# Point mutations in a minibinder against a galectin

The target was a galectin from Actinopteri.

Target sequence: MAEPSMEKDAINTEDDHLNNSFGDPGLISPDKEDISRILTVPFKGRIRGGMRPGKKIIVMGIVDPEPDSFDISLTCSSNKEKDEEDKMDVALKLSARFADRQFLRNSRISGKWSEAEASIPYFPFIQDQPFRIEIHCEHQRFRIFVDGHQLFDFYHKVKSLLTIDMIRIDGSLQITKLG

Starting minibinder: EPPIPEVIKTPEELRRVRRAILKRHDQYFAVKQKLHQAIESGKGTEAEKERLRAQLEVLRLQILYYIRLMKEYAARQ

Predicted structure:
């Protein structure tokens, strides 16, 4: 099928630097080599320098045609490397559930999940549609925006924000930009 | 610069398609914000809102098309 019709803008900035696909250079580093930098799902990457107040993570993607769920997790690698991945603290897990239209946030500290927070003004994800999630780190909380609108916040359960140094994205979505 | 291929065969073509996705997605978000403002202000005409919705649909389809090209390339690697 040919490219759908629309006016073409001349994009005068071209960059084959893979960090452009991940937003600002040096913000998110993928675990895999150059081919893996096409933002495949499941995705694992490092948050360079960890989280800190004033830092944002932007996830742009498109929801799959028949979505089930997807998750975005910010985790702490201070435990042992890959062998203890299931034991890493999860500072924030965002979970979109399409069957019951929930967008949950939770944390796991020392192997124990907290009670998931579910209150949202509306469910913002639609099958086959692009989206933009912004995770803004503040001193006391994360603020979560979807398509420019704040949906909720999540107060920090991890004491040292700098230890929040990994991001994982998995589920019924395609990632178009991460940074 | 060459046009976007119907089949990605090289890493250079892959990079071009990724840039095209990024451009279209940035445009999608910008148009969506315009539509939102037109609705919230109450000053947008129905014709303007419909034009913006049509733009969003074209951009969505372009993004999906490019994603398919990338997935097909990844499957061959």

All structures and binding changes here were computed rather than measured, with each variant judged by how a structure prediction model scored its interface.

## Arg18Glu

Arg18Glu, in the binder's first helix, left predicted binding essentially unchanged. Arg18 had donated a hydrogen bond to the backbone of target Arg37, whereas the glutamate formed a salt bridge with that residue's side chain. The binder also moved, bringing its Phe29 against target Gly148. One polar interaction apparently substituted for another, and the starting design remained the reference for comparison.

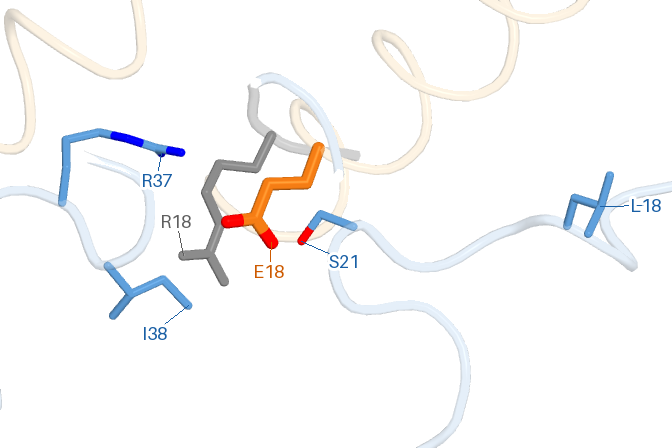
Arg18Glu is shown near target Arg37 and Ile38, with the old side chain in gray, the new one in orange and target residues in blue. These views use one predicted model apiece and draw its polar contacts as dashes; the text follows the consensus of the predictions, so the two can differ.

## Tyr28Phe

Farther along the first helix, Tyr28Phe was neutral by the score and was not kept. Although the binder's position changed, either ring rested against target Pro130. Aromatic faces pair well with proline, and this contact did not seem to need the tyrosine hydroxyl.

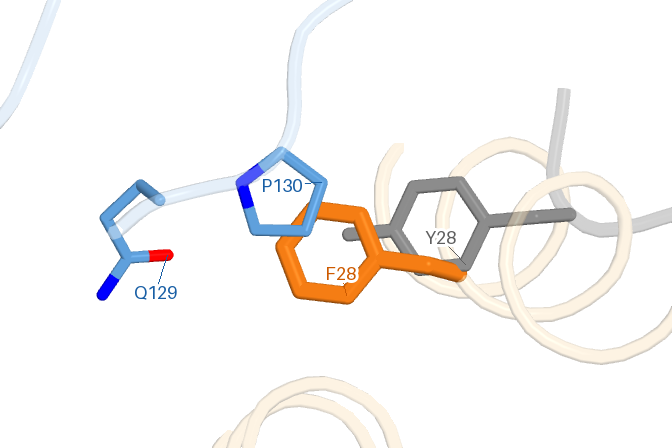
Tyr28Phe is shown beside target Gln129 and Pro130.

## Phe29Met

At the neighboring position, Phe29Met was predicted to strengthen binding greatly. The phenylalanine had lain against target Arg132 and the loop residue Asp147. With the binder repositioned, methionine kept the Arg132 contact and settled along Pro130 and Phe131 of the same target strand. A slender, flexible side chain probably followed this surface better than a rigid ring could. This variant became the reference.

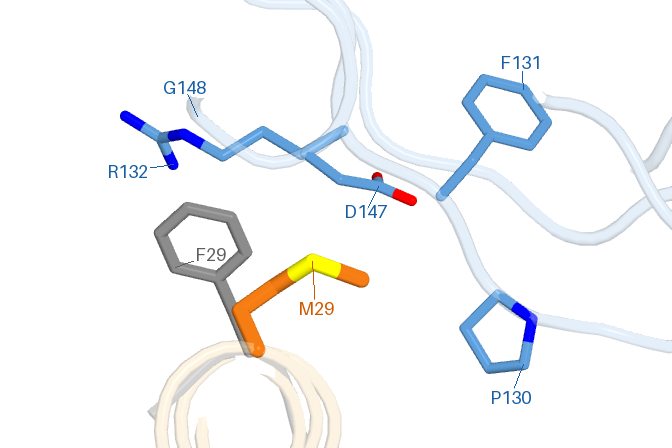
Phe29Met is shown with target Pro130, Phe131, Arg132, Asp147 and Gly148.

## Tyr28Arg

The Tyr28Arg variant was far inferior by the score. In the new reference, binder Tyr28 both covered target Pro130 and hydrogen-bonded to target Gln129. The arginine variant could not be placed reliably on the target, so its contacts were unknown. Exchanging a flat ring for a flexible, charged chain may have removed important support at the proline. Tyr28 was retained.

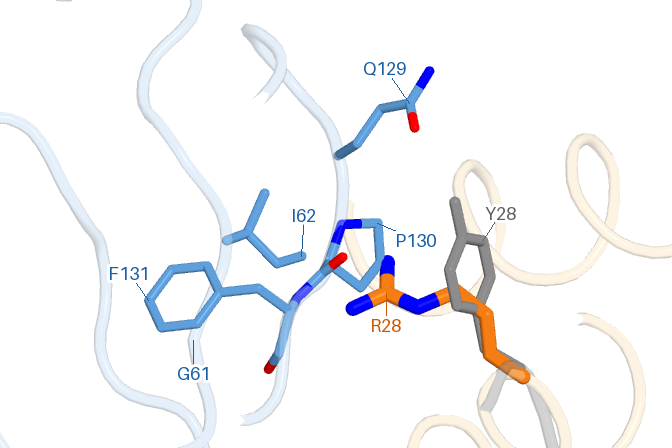
The Tyr28Arg variant is overlaid on the earlier design's pose, near target Gln129, Pro130 and Phe131.

## Arg15Pro

Arg15Pro, also in the first helix, made no appreciable difference to predicted binding. Neither residue made a persistent contact with the target, which may explain the tolerance. Proline generally destabilizes helices, however, and a neutral interface prediction says little about folding. The reference stayed the same.

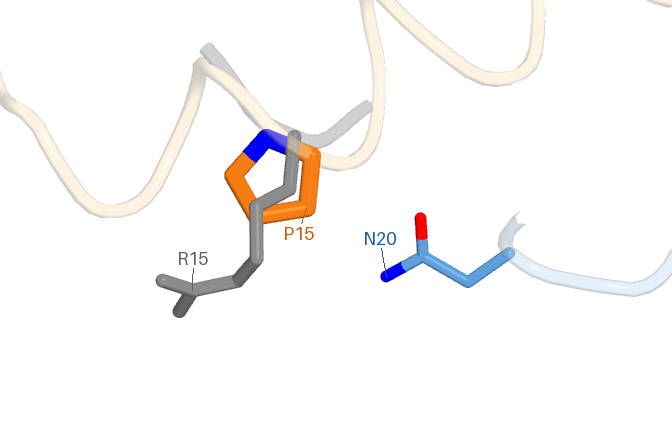
Arg15Pro is shown with target Asn20, with the old binder overlaid on the new pose.

## His25Tyr

A large predicted weakening of binding followed His25Tyr. From the first helix, His25 had nestled among target Met60, Gly61, Pro130 and Thr176, hydrogen-bonding to Thr176 and the Phe131 backbone. Tyrosine still touched Met60 and Pro130, but exchanged those bonds for one to the Gly61 backbone. The binder moved, and its Ile67 met target Thr176. The longer phenol probably could not reproduce the fit of the compact imidazole, which can both donate and accept hydrogen bonds. The mutation was dropped.

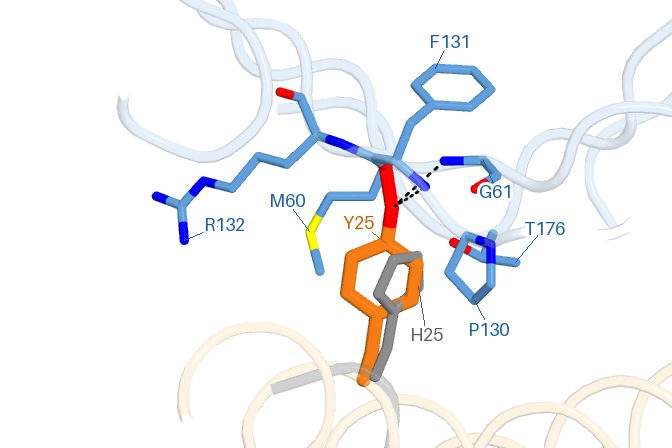
His25Tyr is shown among target Met60, Gly61, Pro130, Phe131 and Thr176, with the old binder overlaid on the new pose.

## Ile67Ser

In the second helix, Ile67Ser scored about level with the reference. Isoleucine had only grazed target Ile62, Gln174 and Thr176, and serine stayed in faint contact with Ile62 and Gln174. As the binder resettled, its Ile63 reached target Pro130, while its Tyr73 and Ala74 reached target Ile38. There was probably little packing to lose at position 67, and the new contacts may have offset any cost. Serine was not carried forward.

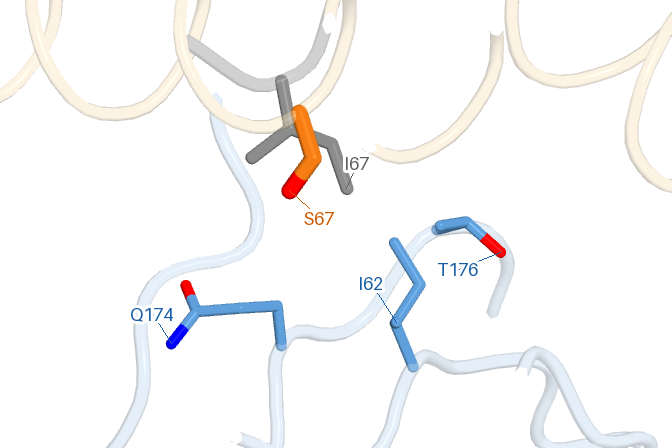
Ile67Ser is shown with target Ile62, Gln174 and Thr176.

## Arg18Tyr

Arg18Tyr was superior to the reference by the score. Arginine had leaned on target Arg37 and bonded to its backbone. Tyrosine instead lay against Ile35 in a target helix and hydrogen-bonded to the backbone of Thr176 in a target strand. The accompanying movement also brought binder Met70 onto target Ile35 and Leu39.

Unlike glutamate, tried here earlier, tyrosine offered a broad nonpolar ring with a polar tip, which plausibly suited a site between a hydrophobic side chain and an available backbone group. The reference now carried Arg18Tyr + Phe29Met.

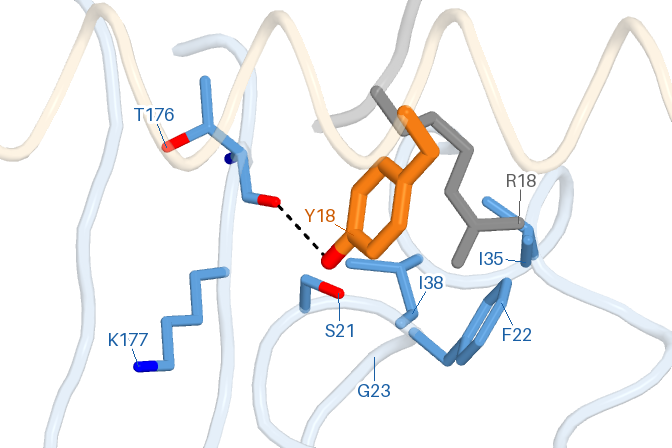
Arg18Tyr is shown with target residues including Ile35, Ile38, Thr176 and Lys177.

## Met29Phe

The reversion Met29Phe was predicted to weaken binding sharply. The restored ring touched target Arg132, Asp147 and Gly148, giving up methionine's contacts with Pro130 and Phe131. Methionine was thus strongly preferred with either arginine or tyrosine at binder position 18, suggesting that contact along the strand was worth more than contact toward the loop. Met29 stayed.

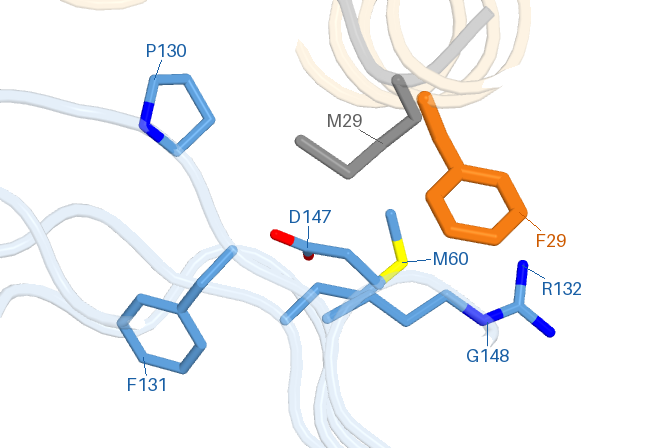
Met29Phe is shown with target Pro130, Phe131, Arg132, Asp147 and Gly148.

## Tyr28Phe in the updated reference

Tyr28Phe again left the score about where it was. This time it removed a hydrogen bond to target Gln129, while the ring remained on Pro130. Taken with the arginine variant, this suggested that the aromatic ring mattered and the hydroxyl was dispensable. A hydrogen bond can add little when water satisfies the same groups equally well. The reference kept its tyrosine.

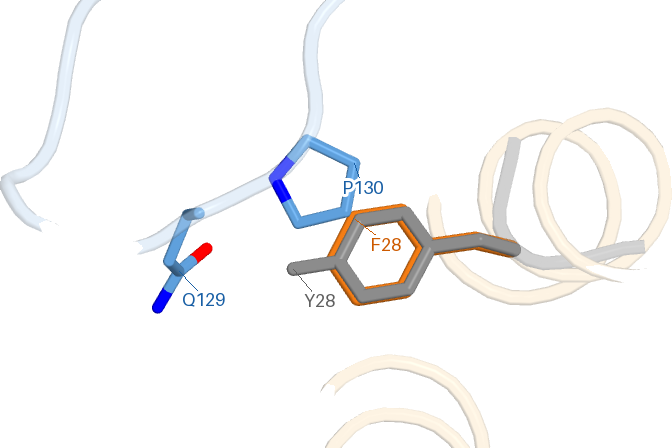
Tyr28Phe is shown next to target Gln129 and Pro130.

## Ile63Phe

By the score, the second-helix mutation Ile63Phe was inferior. Isoleucine had contacted target Ile62, and the larger ring extended to Pro130 and Thr176 as well. The binder was displaced, however: its Arg60 left target Pro130, its Met70 left target Ile35, and its Lys71 touched target Gln174 without the former hydrogen bond. The added bulk seemed to cost more across the interface than it gained locally, and Ile63 was retained.

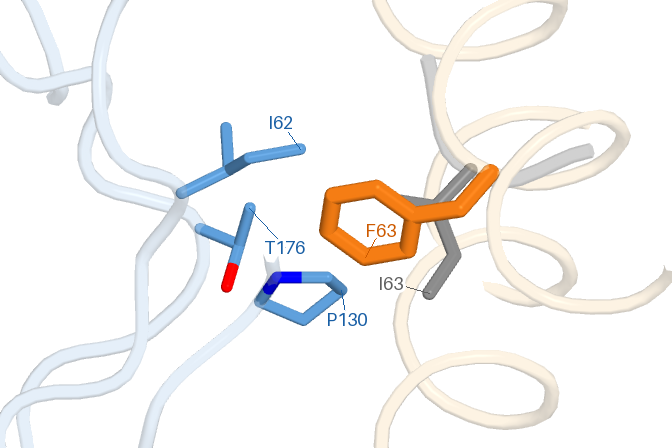
Ile63Phe is shown with target Ile62, Pro130 and Thr176, with the old binder overlaid on the new pose.

## Arg60Asp

Reversing a charge on the second helix with Arg60Asp weakened predicted binding. Arginine had stretched along target Gln129 and Pro130, forming both a salt bridge and a backbone hydrogen bond with Asp128. Aspartate kept only the Pro130 contact. In the altered pose, binder His36 traded packing for a hydrogen bond at target His149, and binder Ile67 met target Ile62. These changes apparently could not replace a long, positive side chain facing an acidic partner, so Arg60 stayed.

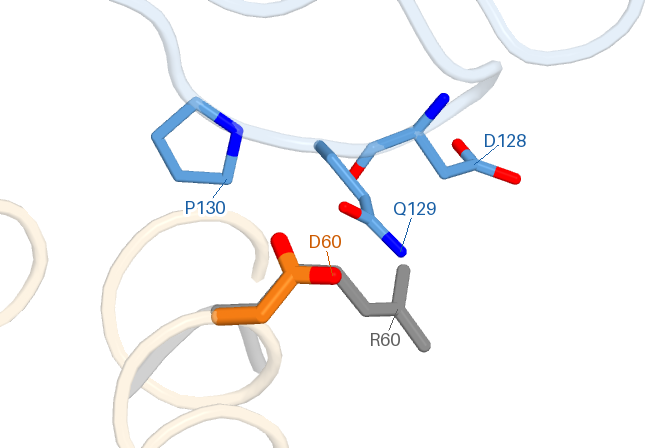
Arg60Asp is shown beside target Asp128, Gln129 and Pro130.

## Leu14Trp

Leu14Trp, early in the first helix, was comparable to the reference by the score. Tryptophan preserved leucine's contact with target Ile35 and added Ser36. The binder rearranged so that its Arg15, Tyr18 and Tyr73 met target Ile35, Leu39 and Ser36, respectively. Meanwhile, its Tyr18 lost target Ile35, and its Met70 lost both Ile35 and Leu39. The larger ring seemed merely to redistribute packing around this target helix, and it was not adopted.

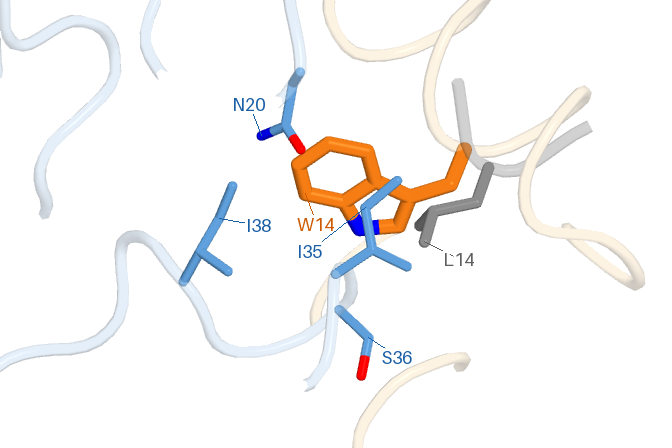
Leu14Trp is shown with target Asn20, Ile35, Ser36 and Ile38.

## His25Phe

Binding was predicted to weaken with His25Phe. The new ring occupied the same site, touching target Met60, Gly61, Pro130, Phe131 and Thr176, and a change in pose brought binder Ile67 onto target Ile62. Phenylalanine could not, however, make histidine's hydrogen bonds to Thr176 and the Phe131 backbone. Filling the site while leaving those polar groups unpartnered was the likely penalty. The reference was unchanged.

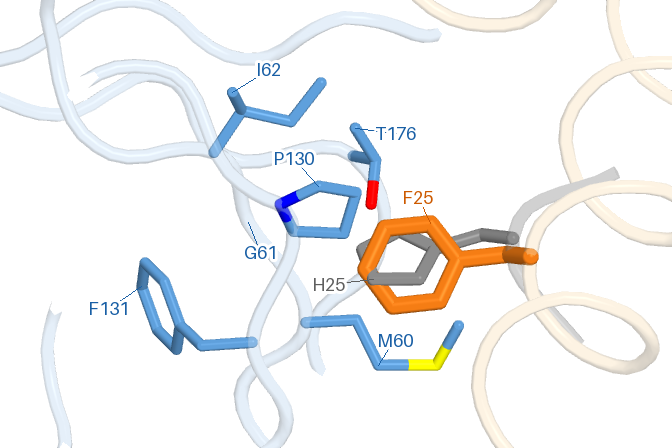
His25Phe is shown among target Met60, Gly61, Ile62, Pro130, Phe131 and Thr176.

## His25Thr

His25Thr also proved inferior by the score. Threonine maintained contact with target Met60 and a hydrogen bond to Thr176, but no longer reached Gly61, Pro130 or the Phe131 backbone. The repositioned binder gained contacts with target Ile35, Ser36 and Ile38. At the same time, its Tyr18 lost the bond to target Thr176, and its His36 and Met70 parted from target His149 and Leu39, respectively. A small polar residue apparently did only part of histidine's job, and His25 was kept.

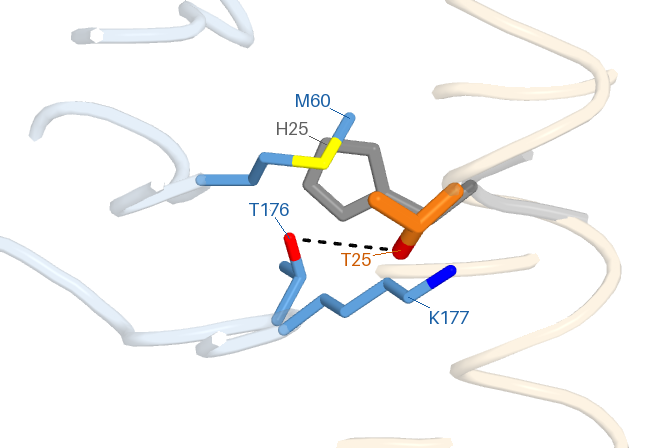
His25Thr is shown with target Met60, Thr176 and Lys177, with the old binder overlaid on the new pose.

## Gln62Met

On the second helix, Gln62Met had no clear effect on predicted binding. Gln62 had touched target Pro4 in the starting design, but had no lasting target partner in the current reference. Methionine found none either, despite some movement of the binder. The position appeared to contribute little to the interface, and the mutation was set aside.

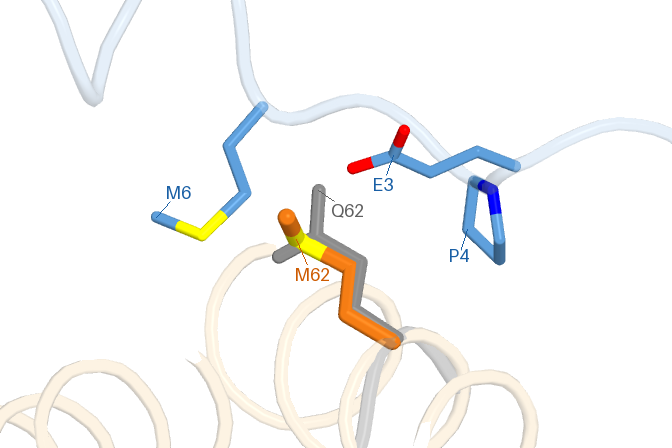
Gln62Met is shown with target Glu3, Pro4 and Met6, with the old binder overlaid on the new pose.

## The resulting design

The best variant overall was Arg18Tyr + Phe29Met. It was far superior to the starting design by the score, and its interface was predicted with confidence.

Final sequence: EPPIPEVIKTPEELRRVYRAILKRHDQYMAVKQKLHQAIESGKGTEAEKERLRAQLEVLRLQILYYIRLMKEYAARQ

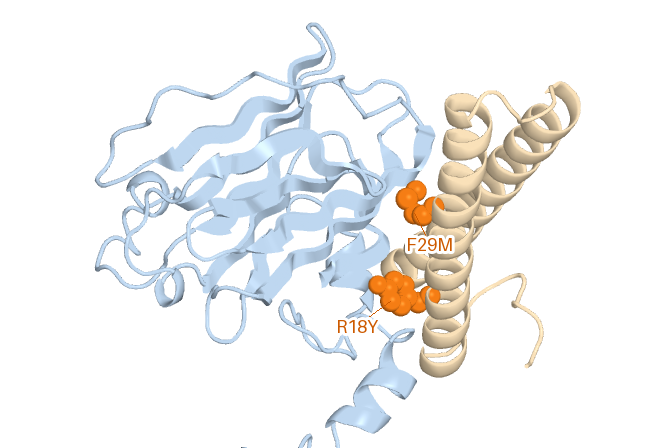
The whole final complex is shown with the target in pale blue, the binder in pale orange and the Arg18Tyr + Phe29Met side chains as orange spheres.

## What the predictions favored against this galectin

The predictions favored a close fit along the target strand from Asp128 to Arg132 and against nearby Met60, Gly61 and Thr176. On the binder, this meant a flexible methionine at 29, an aromatic ring at 28 over target Pro130, and a histidine at 25 that combined packing with hydrogen bonding. A long, positive arginine at 60 complemented target Asp128, a moderately sized isoleucine at 63 suited target Ile62, and tyrosine at 18 linked target Ile35 to the Thr176 backbone.

The changes to avoid, by the same predictions, were above all phenylalanine at 29, arginine at 28 and tyrosine at 25, followed by phenylalanine or threonine at 25, aspartate at 60 and a bulky ring at 63. The substitutions tried at binder positions 14, 15, 62 and 67 were tolerated but brought no benefit. Extra contact alone did not ensure stronger predicted binding: the favored side chains matched the local shape and polar groups while preserving the interactions around them.